The target is an SCP2 sterol-binding domain-containing protein from an Alphaproteobacteria bacterium, and the sequence may cover just one domain. The site is a mostly helical surface, and the binder is a 114-residue nanobody.

Target sequence: MYSVGMSLEDLQQKIMTKLSLAPPLGAKIKFDCGEDGLILLDGTGPAPVFSTGAAAEAEADTTMHCTAETLRGIAAGTTDPTLAYMTGSLRIEGSLGYALKLAGILGD

Starting nanobody: DVQLQESGGGLVQAGGSLRLSCAASGSILSLLAIGWWRQAPGKEREFVARIKGGRSRLLADSVKGRFTISIDSAENTLALQMNRLKPEDTAVYYCFAIEDELYWGQGTQVTVSS

Predicted structure:
Amino acid sequence: MYSVGMSLEDLQQKIMTKLSLAPPLGAKIKFDCGEDGLILLDGTGPAPVFSTGAAAEAEADTTMHCTAETLRGIAAGTTDPTLAYMTGSLRIEGSLGYALKLAGILGD
Amino acid sequence: DVQLQESGGGLVQAGGSLRLSCAASGSILSLLAIGWWRQAPGKEREFVARIKGGRSRLLADSVKGRFTISIDSAENTLALQMNRLKPEDTAVYYCFAIEDELYWGQGTQVTVSS
Repeated sequence: MYSVGMSLEDLQQKIMTKLSLAPPLGAKIKFDCGEDGLILLDGTGPAPVFSTGAAAEAEADTTMHCTAETLRGIAAGTTDPTLAYMTGSLRIEGSLGYALKLAGILGD
Repeated sequence: DVQLQESGGGLVQAGGSLRLSCAASGSILSLLAIGWWRQAPGKEREFVARIKGGRSRLLADSVKGRFTISIDSAENTLALQMNRLKPEDTAVYYCFAIEDELYWGQGTQVTVSS
């Protein structure tokens, strides 16, 4: 065990950092990491807003399904999100464009 | 919908070069990603290369240093320059594009003789 909310907390911090360097995303994106948890990113405003727990179950334009390990690899730039999508390691419901745009921002 | 058509495949001796092209309907620069996969006989498909956002390139380790991927915006085509070809590069090469969903071309055969 590394920390409380370990994979999701670290990912939220990384996502926030990366998004602060990019134009507003313009969408709500849900990260569904199964047993590792659920995060809702509201990127429709001037700054990103994260929700966890029950609040993360709200509607999103896109849901990204993957393991926390896969998401961490995407955010670290060690897993190419295009490849993850094409091989099934990353499943995307809703807008493919917003999901891959975000994944690209994270990996860069 | 994005329609993709590959060309430029053929038979070449080991050590030789080929240039594959993929023509796309609509603007190729507006795509989220465009690239190449290949499938050798009896093997699963293998990633070759892709361009993301019109400028960010990724190539598989097995082809780095030998293959170059590029976009010709004037002709609205994706190109794969394949140098120092090896028999293990023999495969059907498929162009793919991602916009609102994943699109595939029909493939072009590359055969590298020893």

Residues are numbered sequentially along each chain, not by an antibody scheme. All structures and changes in binding are predicted, not measured. Each mutant is made from the baseline, the best design so far, and compared with it.

The binder's Leu58, in CDR2, rests against target Asp80. Would you expect L58Y to loosen the binder's hold?

Result: Yes, the predicted hold loosens, so Leu58 stays. The mutant cannot be placed reliably on the target, which leaves the cause unclear.

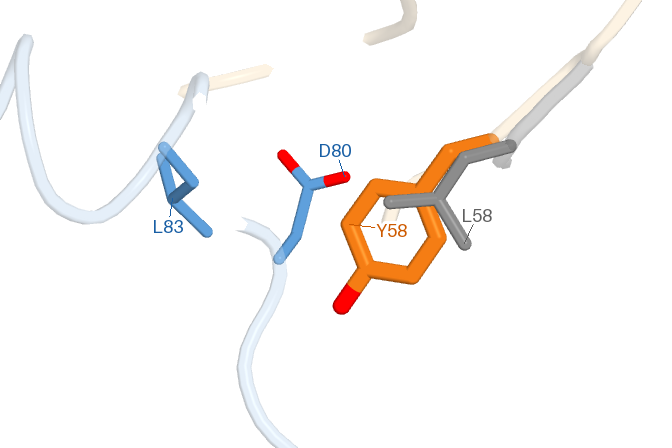
L58Y near target Asp80 and Leu83, with the old side chain gray, the new one orange and target residues blue. In every panel, a dashed line is a polar contact in that particular model; some don't hold up in repeat predictions, and the text doesn't count them.

In CDR1, the binder's Leu32 lies against target Gly97. Is L32I harmful or helpful?

Result: Neither, apparently: predicted binding is about the same, and Leu32 stays. Isoleucine touches target Leu100 as well as Gly97, but the two similar side chains probably serve equally well.

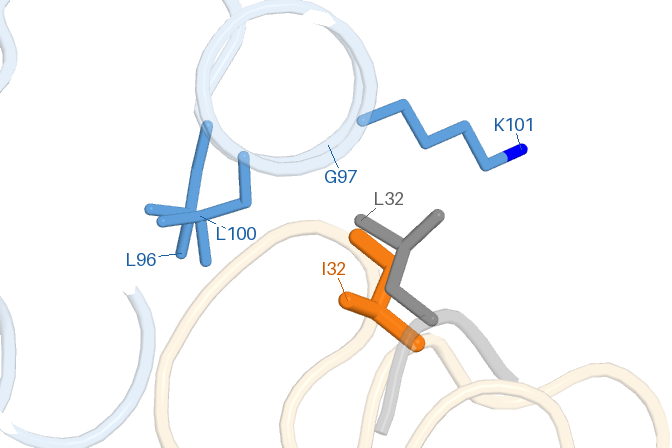
L32I beside target Leu96, Gly97, Leu100 and Lys101.

The binder's Ile98, in CDR3, nestles against target Tyr85 and Leu96. Does I98K leave the target bound more firmly than the baseline does?

Result: No, far less firmly in the prediction, and Ile98 stays. No trustworthy pose emerges, but a charge is plausibly costly against this nonpolar patch.

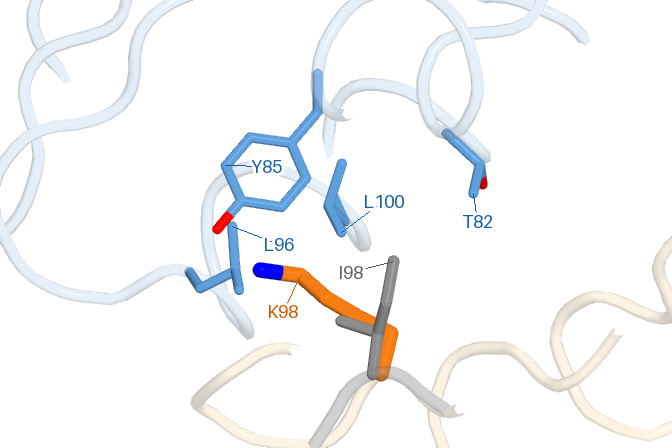
I98K laid onto the baseline's pose, near target Thr82, Tyr85, Leu96 and Leu100.

L58V shortens the binder side chain that meets target Asp80. Does this mutant retain, exceed or fall short of the baseline's binding?

Result: It is predicted to fall short and is dropped. Valine only grazes Asp80, suggesting that leucine's reach matters.

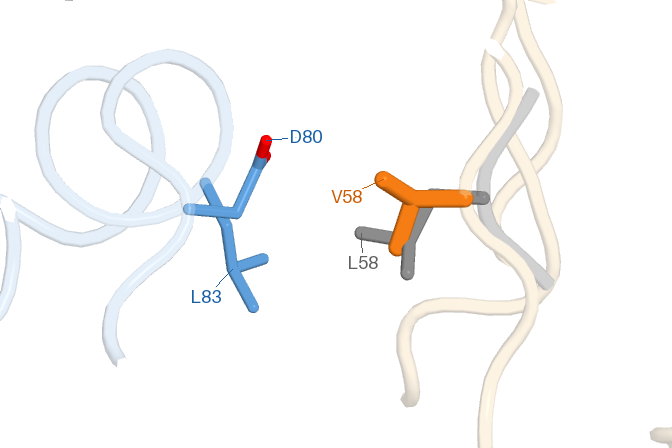
L58V beside target Asp80 and Leu83.

Would you expect I98R, at the binder position touching target Tyr85 and Leu96, to loosen the hold?

Result: Yes, the computed hold loosens greatly, so Ile98 remains. The pose is uncertain, though arginine probably shares lysine's difficulty as a long, charged residue in nonpolar surroundings.

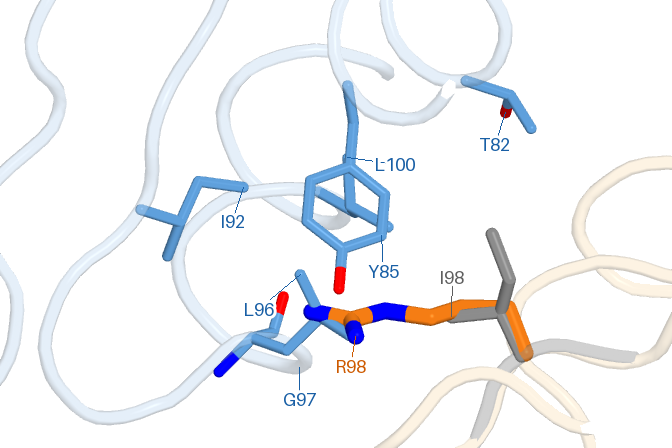
I98R laid onto the baseline's pose, near target Tyr85, Ile92, Leu96 and Leu100.

The binder's Glu101, in CDR3, only brushes target Leu96. Is E101W harmful or helpful?

Result: Very harmful, according to the prediction, and it is discarded. There is no dependable pose to explain why, although the loop may not accommodate so large a ring.

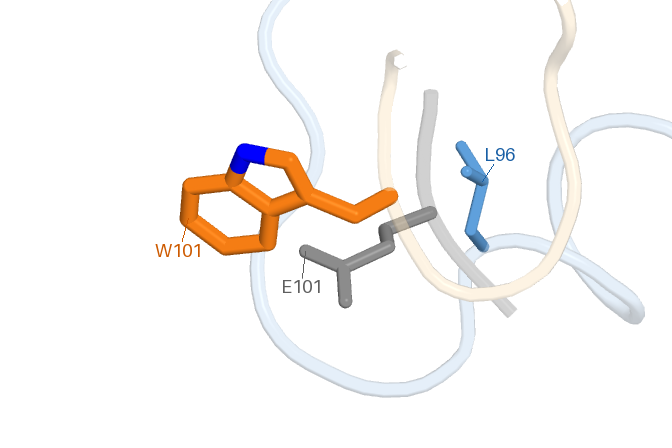
E101W beside target Leu96.

Its binder neighbor Asp100 also makes only faint contact with target Leu96. I'm curious: does D100W leave the target more firmly bound?

Result: No, far less firmly as modelled, so Asp100 stays. This mutant's placement is also uncertain, and contacts cannot explain the loss.

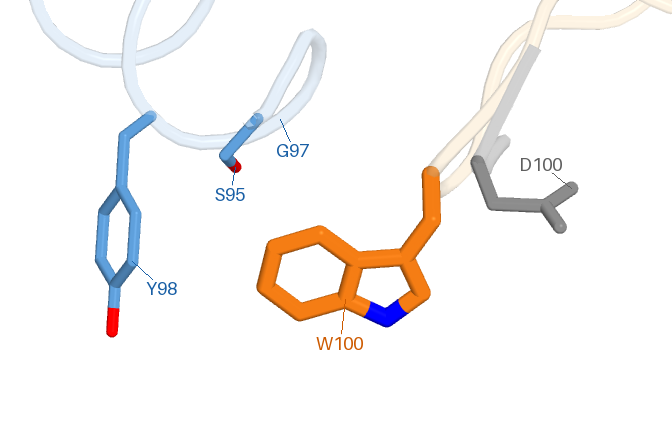
D100W near target Ser95, Gly97 and Tyr98.

In CDR2, the binder's Lys52 scarcely reaches target Thr82. Does K52F retain, exceed or fall short of the baseline's binding?

Result: It is predicted to exceed it, and K52F joins the baseline. Phenylalanine settles against target Gly104, whose lack of a side chain probably lets the ring lie close to the helix.

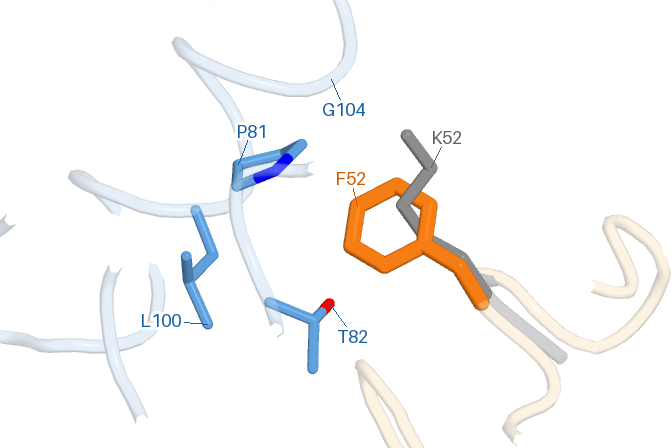
K52F among target Pro81, Thr82, Leu100 and Gly104.

In this baseline, the binder's Ile98 contacts target Tyr85 and Leu100. Would you expect I98R to loosen the hold here?

Result: Yes, the predicted hold is again far looser, and Ile98 stays. No reliable pose is found, and the patch presumably still disfavors a charge.

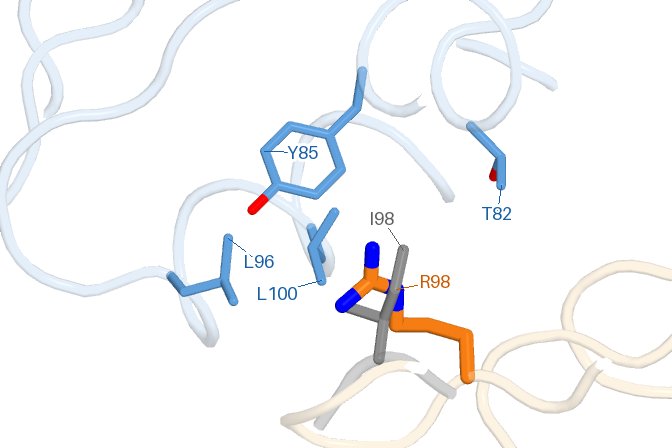
I98R near target Thr82, Tyr85, Leu96 and Leu100.

The binder's Gly53, in CDR2, has no consistent contact with the target. Is G53F harmful or helpful?

Result: Helpful, apparently: computed binding improves, and G53F joins K52F in the baseline. The ring lies against target Leu100 and Lys101, probably covering the leucine and the nonpolar stem of the lysine.

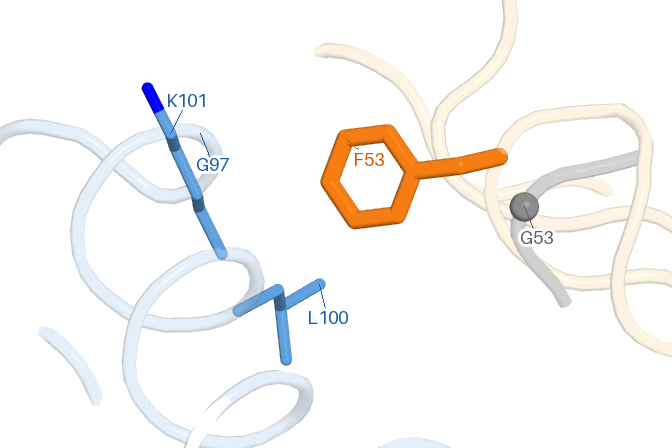
G53F beside target Gly97, Leu100 and Lys101.

The binder's Phe52 now touches target Pro81, Leu100 and Gly104. Does F52L leave the target bound more firmly than the baseline does?

Result: No, about as firmly in the prediction, so Phe52 stays. Leucine keeps only Leu100, and binder Phe96 loses its contact with target Thr82. Nonpolar character may therefore matter more here than the ring itself.

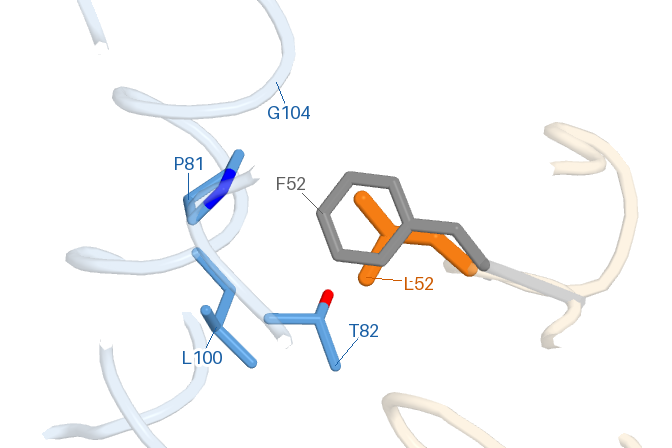
F52L among target Pro81, Thr82, Leu100 and Gly104.

L58P puts proline where the binder's leucine leans on target Asp80. Does this mutant retain, exceed or fall short of the baseline's binding?

Result: Its modelled binding falls short, and Leu58 is kept. Proline hardly reaches Asp80 and may also strain the backbone. A new salt bridge between binder Arg55 and target Asp108 apparently does not compensate.

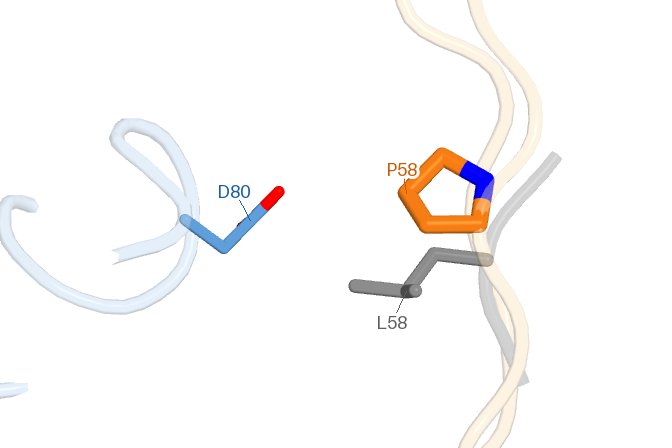
L58P beside target Asp80.

Would you expect F52H, which changes the binder ring lying against target Pro81, Leu100 and Gly104, to loosen the hold?

Result: Yes, it is predicted to loosen, so Phe52 remains. Histidine forms hydrogen bonds to target Thr82 and the backbone of target Leu100. Elsewhere, binder Trp37 gains contact with target Thr87, while binder Phe96 parts from Thr82. The hydrogen bonds probably fail to repay the lost nonpolar packing.

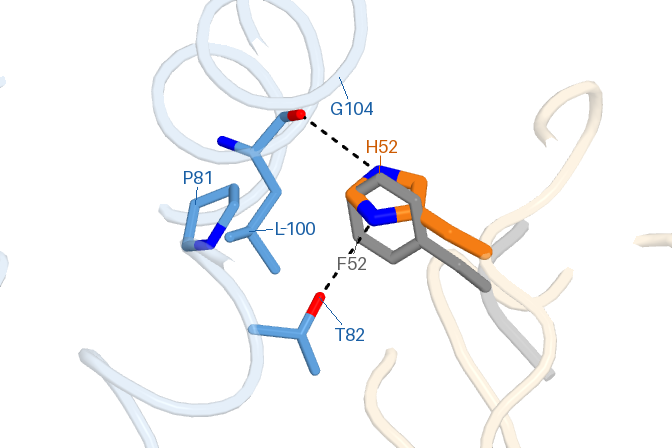
F52H among target Pro81, Thr82, Leu100 and Gly104.

The binder's Glu101 now skims target Tyr85 and Leu96. Is E101G harmful or helpful?

Result: Helpful, by the prediction, and E101G enters the baseline. Glycine skims the same residues, so contacts do not explain the gain. Removing a charge near nonpolar surface, or letting CDR3 bend more easily, might be responsible.

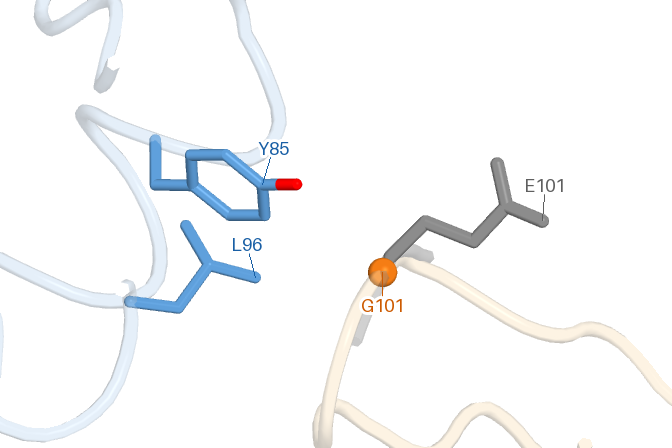
E101G near target Tyr85 and Leu96.

The binder's Leu102, in CDR3, sits against target Met86. I'd appreciate your insight: does L102Y leave the target more firmly bound?

Result: No, less firmly as computed, and Leu102 stays. Tyrosine reaches target Tyr85 as well as Met86, but binder Trp37 loses target Leu83 and binder Arg50 loses target Thr82. The larger side chain may nudge the rest of the interface out of place.

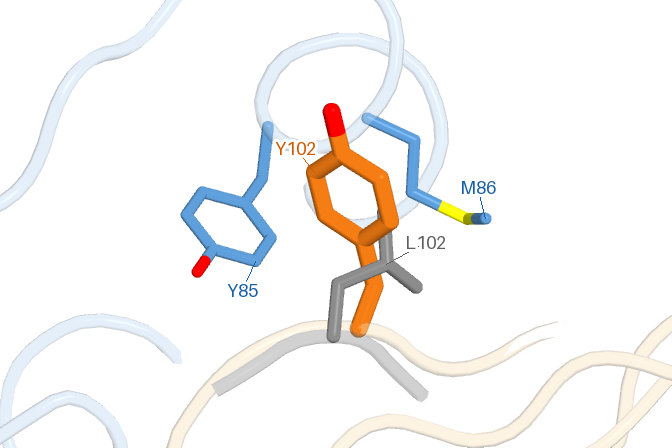
L102Y beside target Tyr85 and Met86.

The binder's Leu32 now spans target Leu96, Gly97 and Leu100. Does L32I retain, exceed or fall short of this baseline's binding?

Result: It roughly retains it in the prediction, and the baseline is unchanged. Isoleucine meets the same residues, which probably explains the tie.

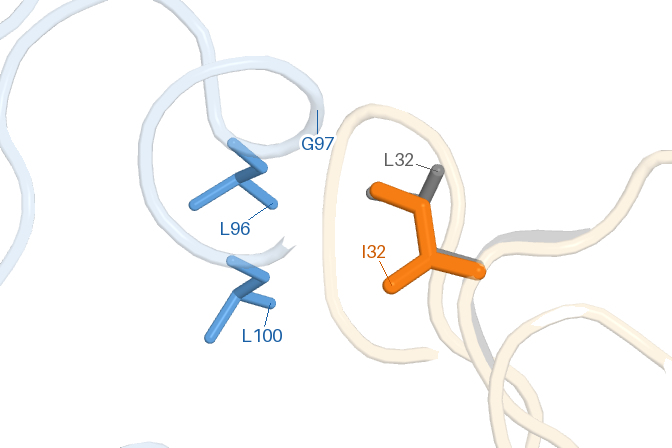
L32I beside target Leu96, Gly97 and Leu100.

The binder's Phe53 rests on target Leu100 and Lys101. Would you expect the reversion F53G to loosen the hold?

Result: Yes, the modelled hold loosens, so Phe53 stays. Glycine makes no lasting contact, and binder Phe96 loses target Thr82. This supports the inference that the ring's packing produced the earlier gain.

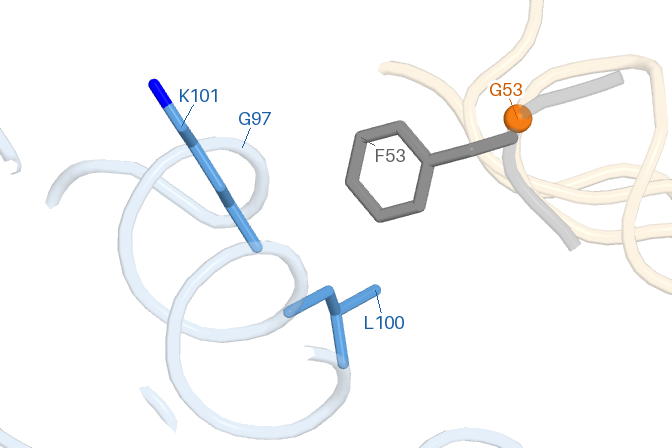
F53G near target Gly97, Leu100 and Lys101.

The best design overall carries K52F, G53F and E101G. It is predicted to bind far better than the starting nanobody, and its interface is modelled with confidence.

Final sequence: DVQLQESGGGLVQAGGSLRLSCAASGSILSLLAIGWWRQAPGKEREFVARIFFGRSRLLADSVKGRFTISIDSAENTLALQMNRLKPEDTAVYYCFAIEDGLYWGQGTQVTVSS

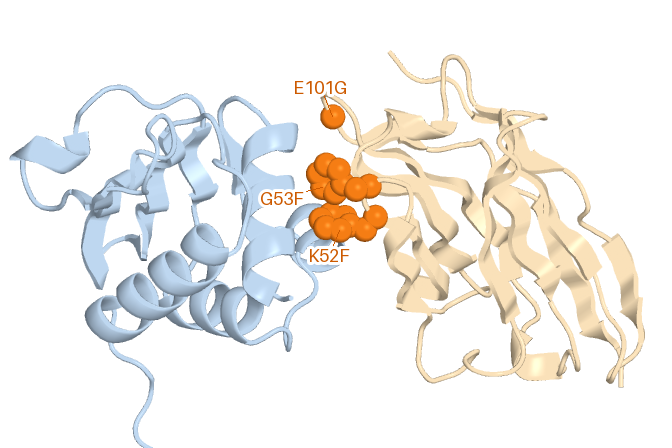
The final complex, with the target pale blue, the binder pale orange and the K52F, G53F and E101G sites as orange spheres.

What does this target want from a binder? The predictions favor nonpolar coverage of its helices. The binder's Trp37, Phe96, Ile98, Leu102 and Trp104 gather around target Met86, with Ile98 also meeting target Tyr85, while binder Trp37 and Phe47 cover target Leu83. Binder Leu32, Phe52 and Phe53 converge on target Leu100. In a target loop, Asp80 forms a salt bridge with binder Arg50 and touches binder Leu58. The roles of Trp37, Phe47, Arg50, Phe96 and Trp104 rest on modelled contacts alone, since none is mutated.

On the binder, the predictions favor leucine or isoleucine at 32, phenylalanine or leucine at 52, phenylalanine over glycine at 53, isoleucine at 98, glycine at 101, and leucine at 58 and 102. They weigh most heavily against a positive charge at 98 and tryptophan at 100 or 101. They also disfavor lysine or histidine at 52, tyrosine at 102, and tyrosine, valine or proline at 58.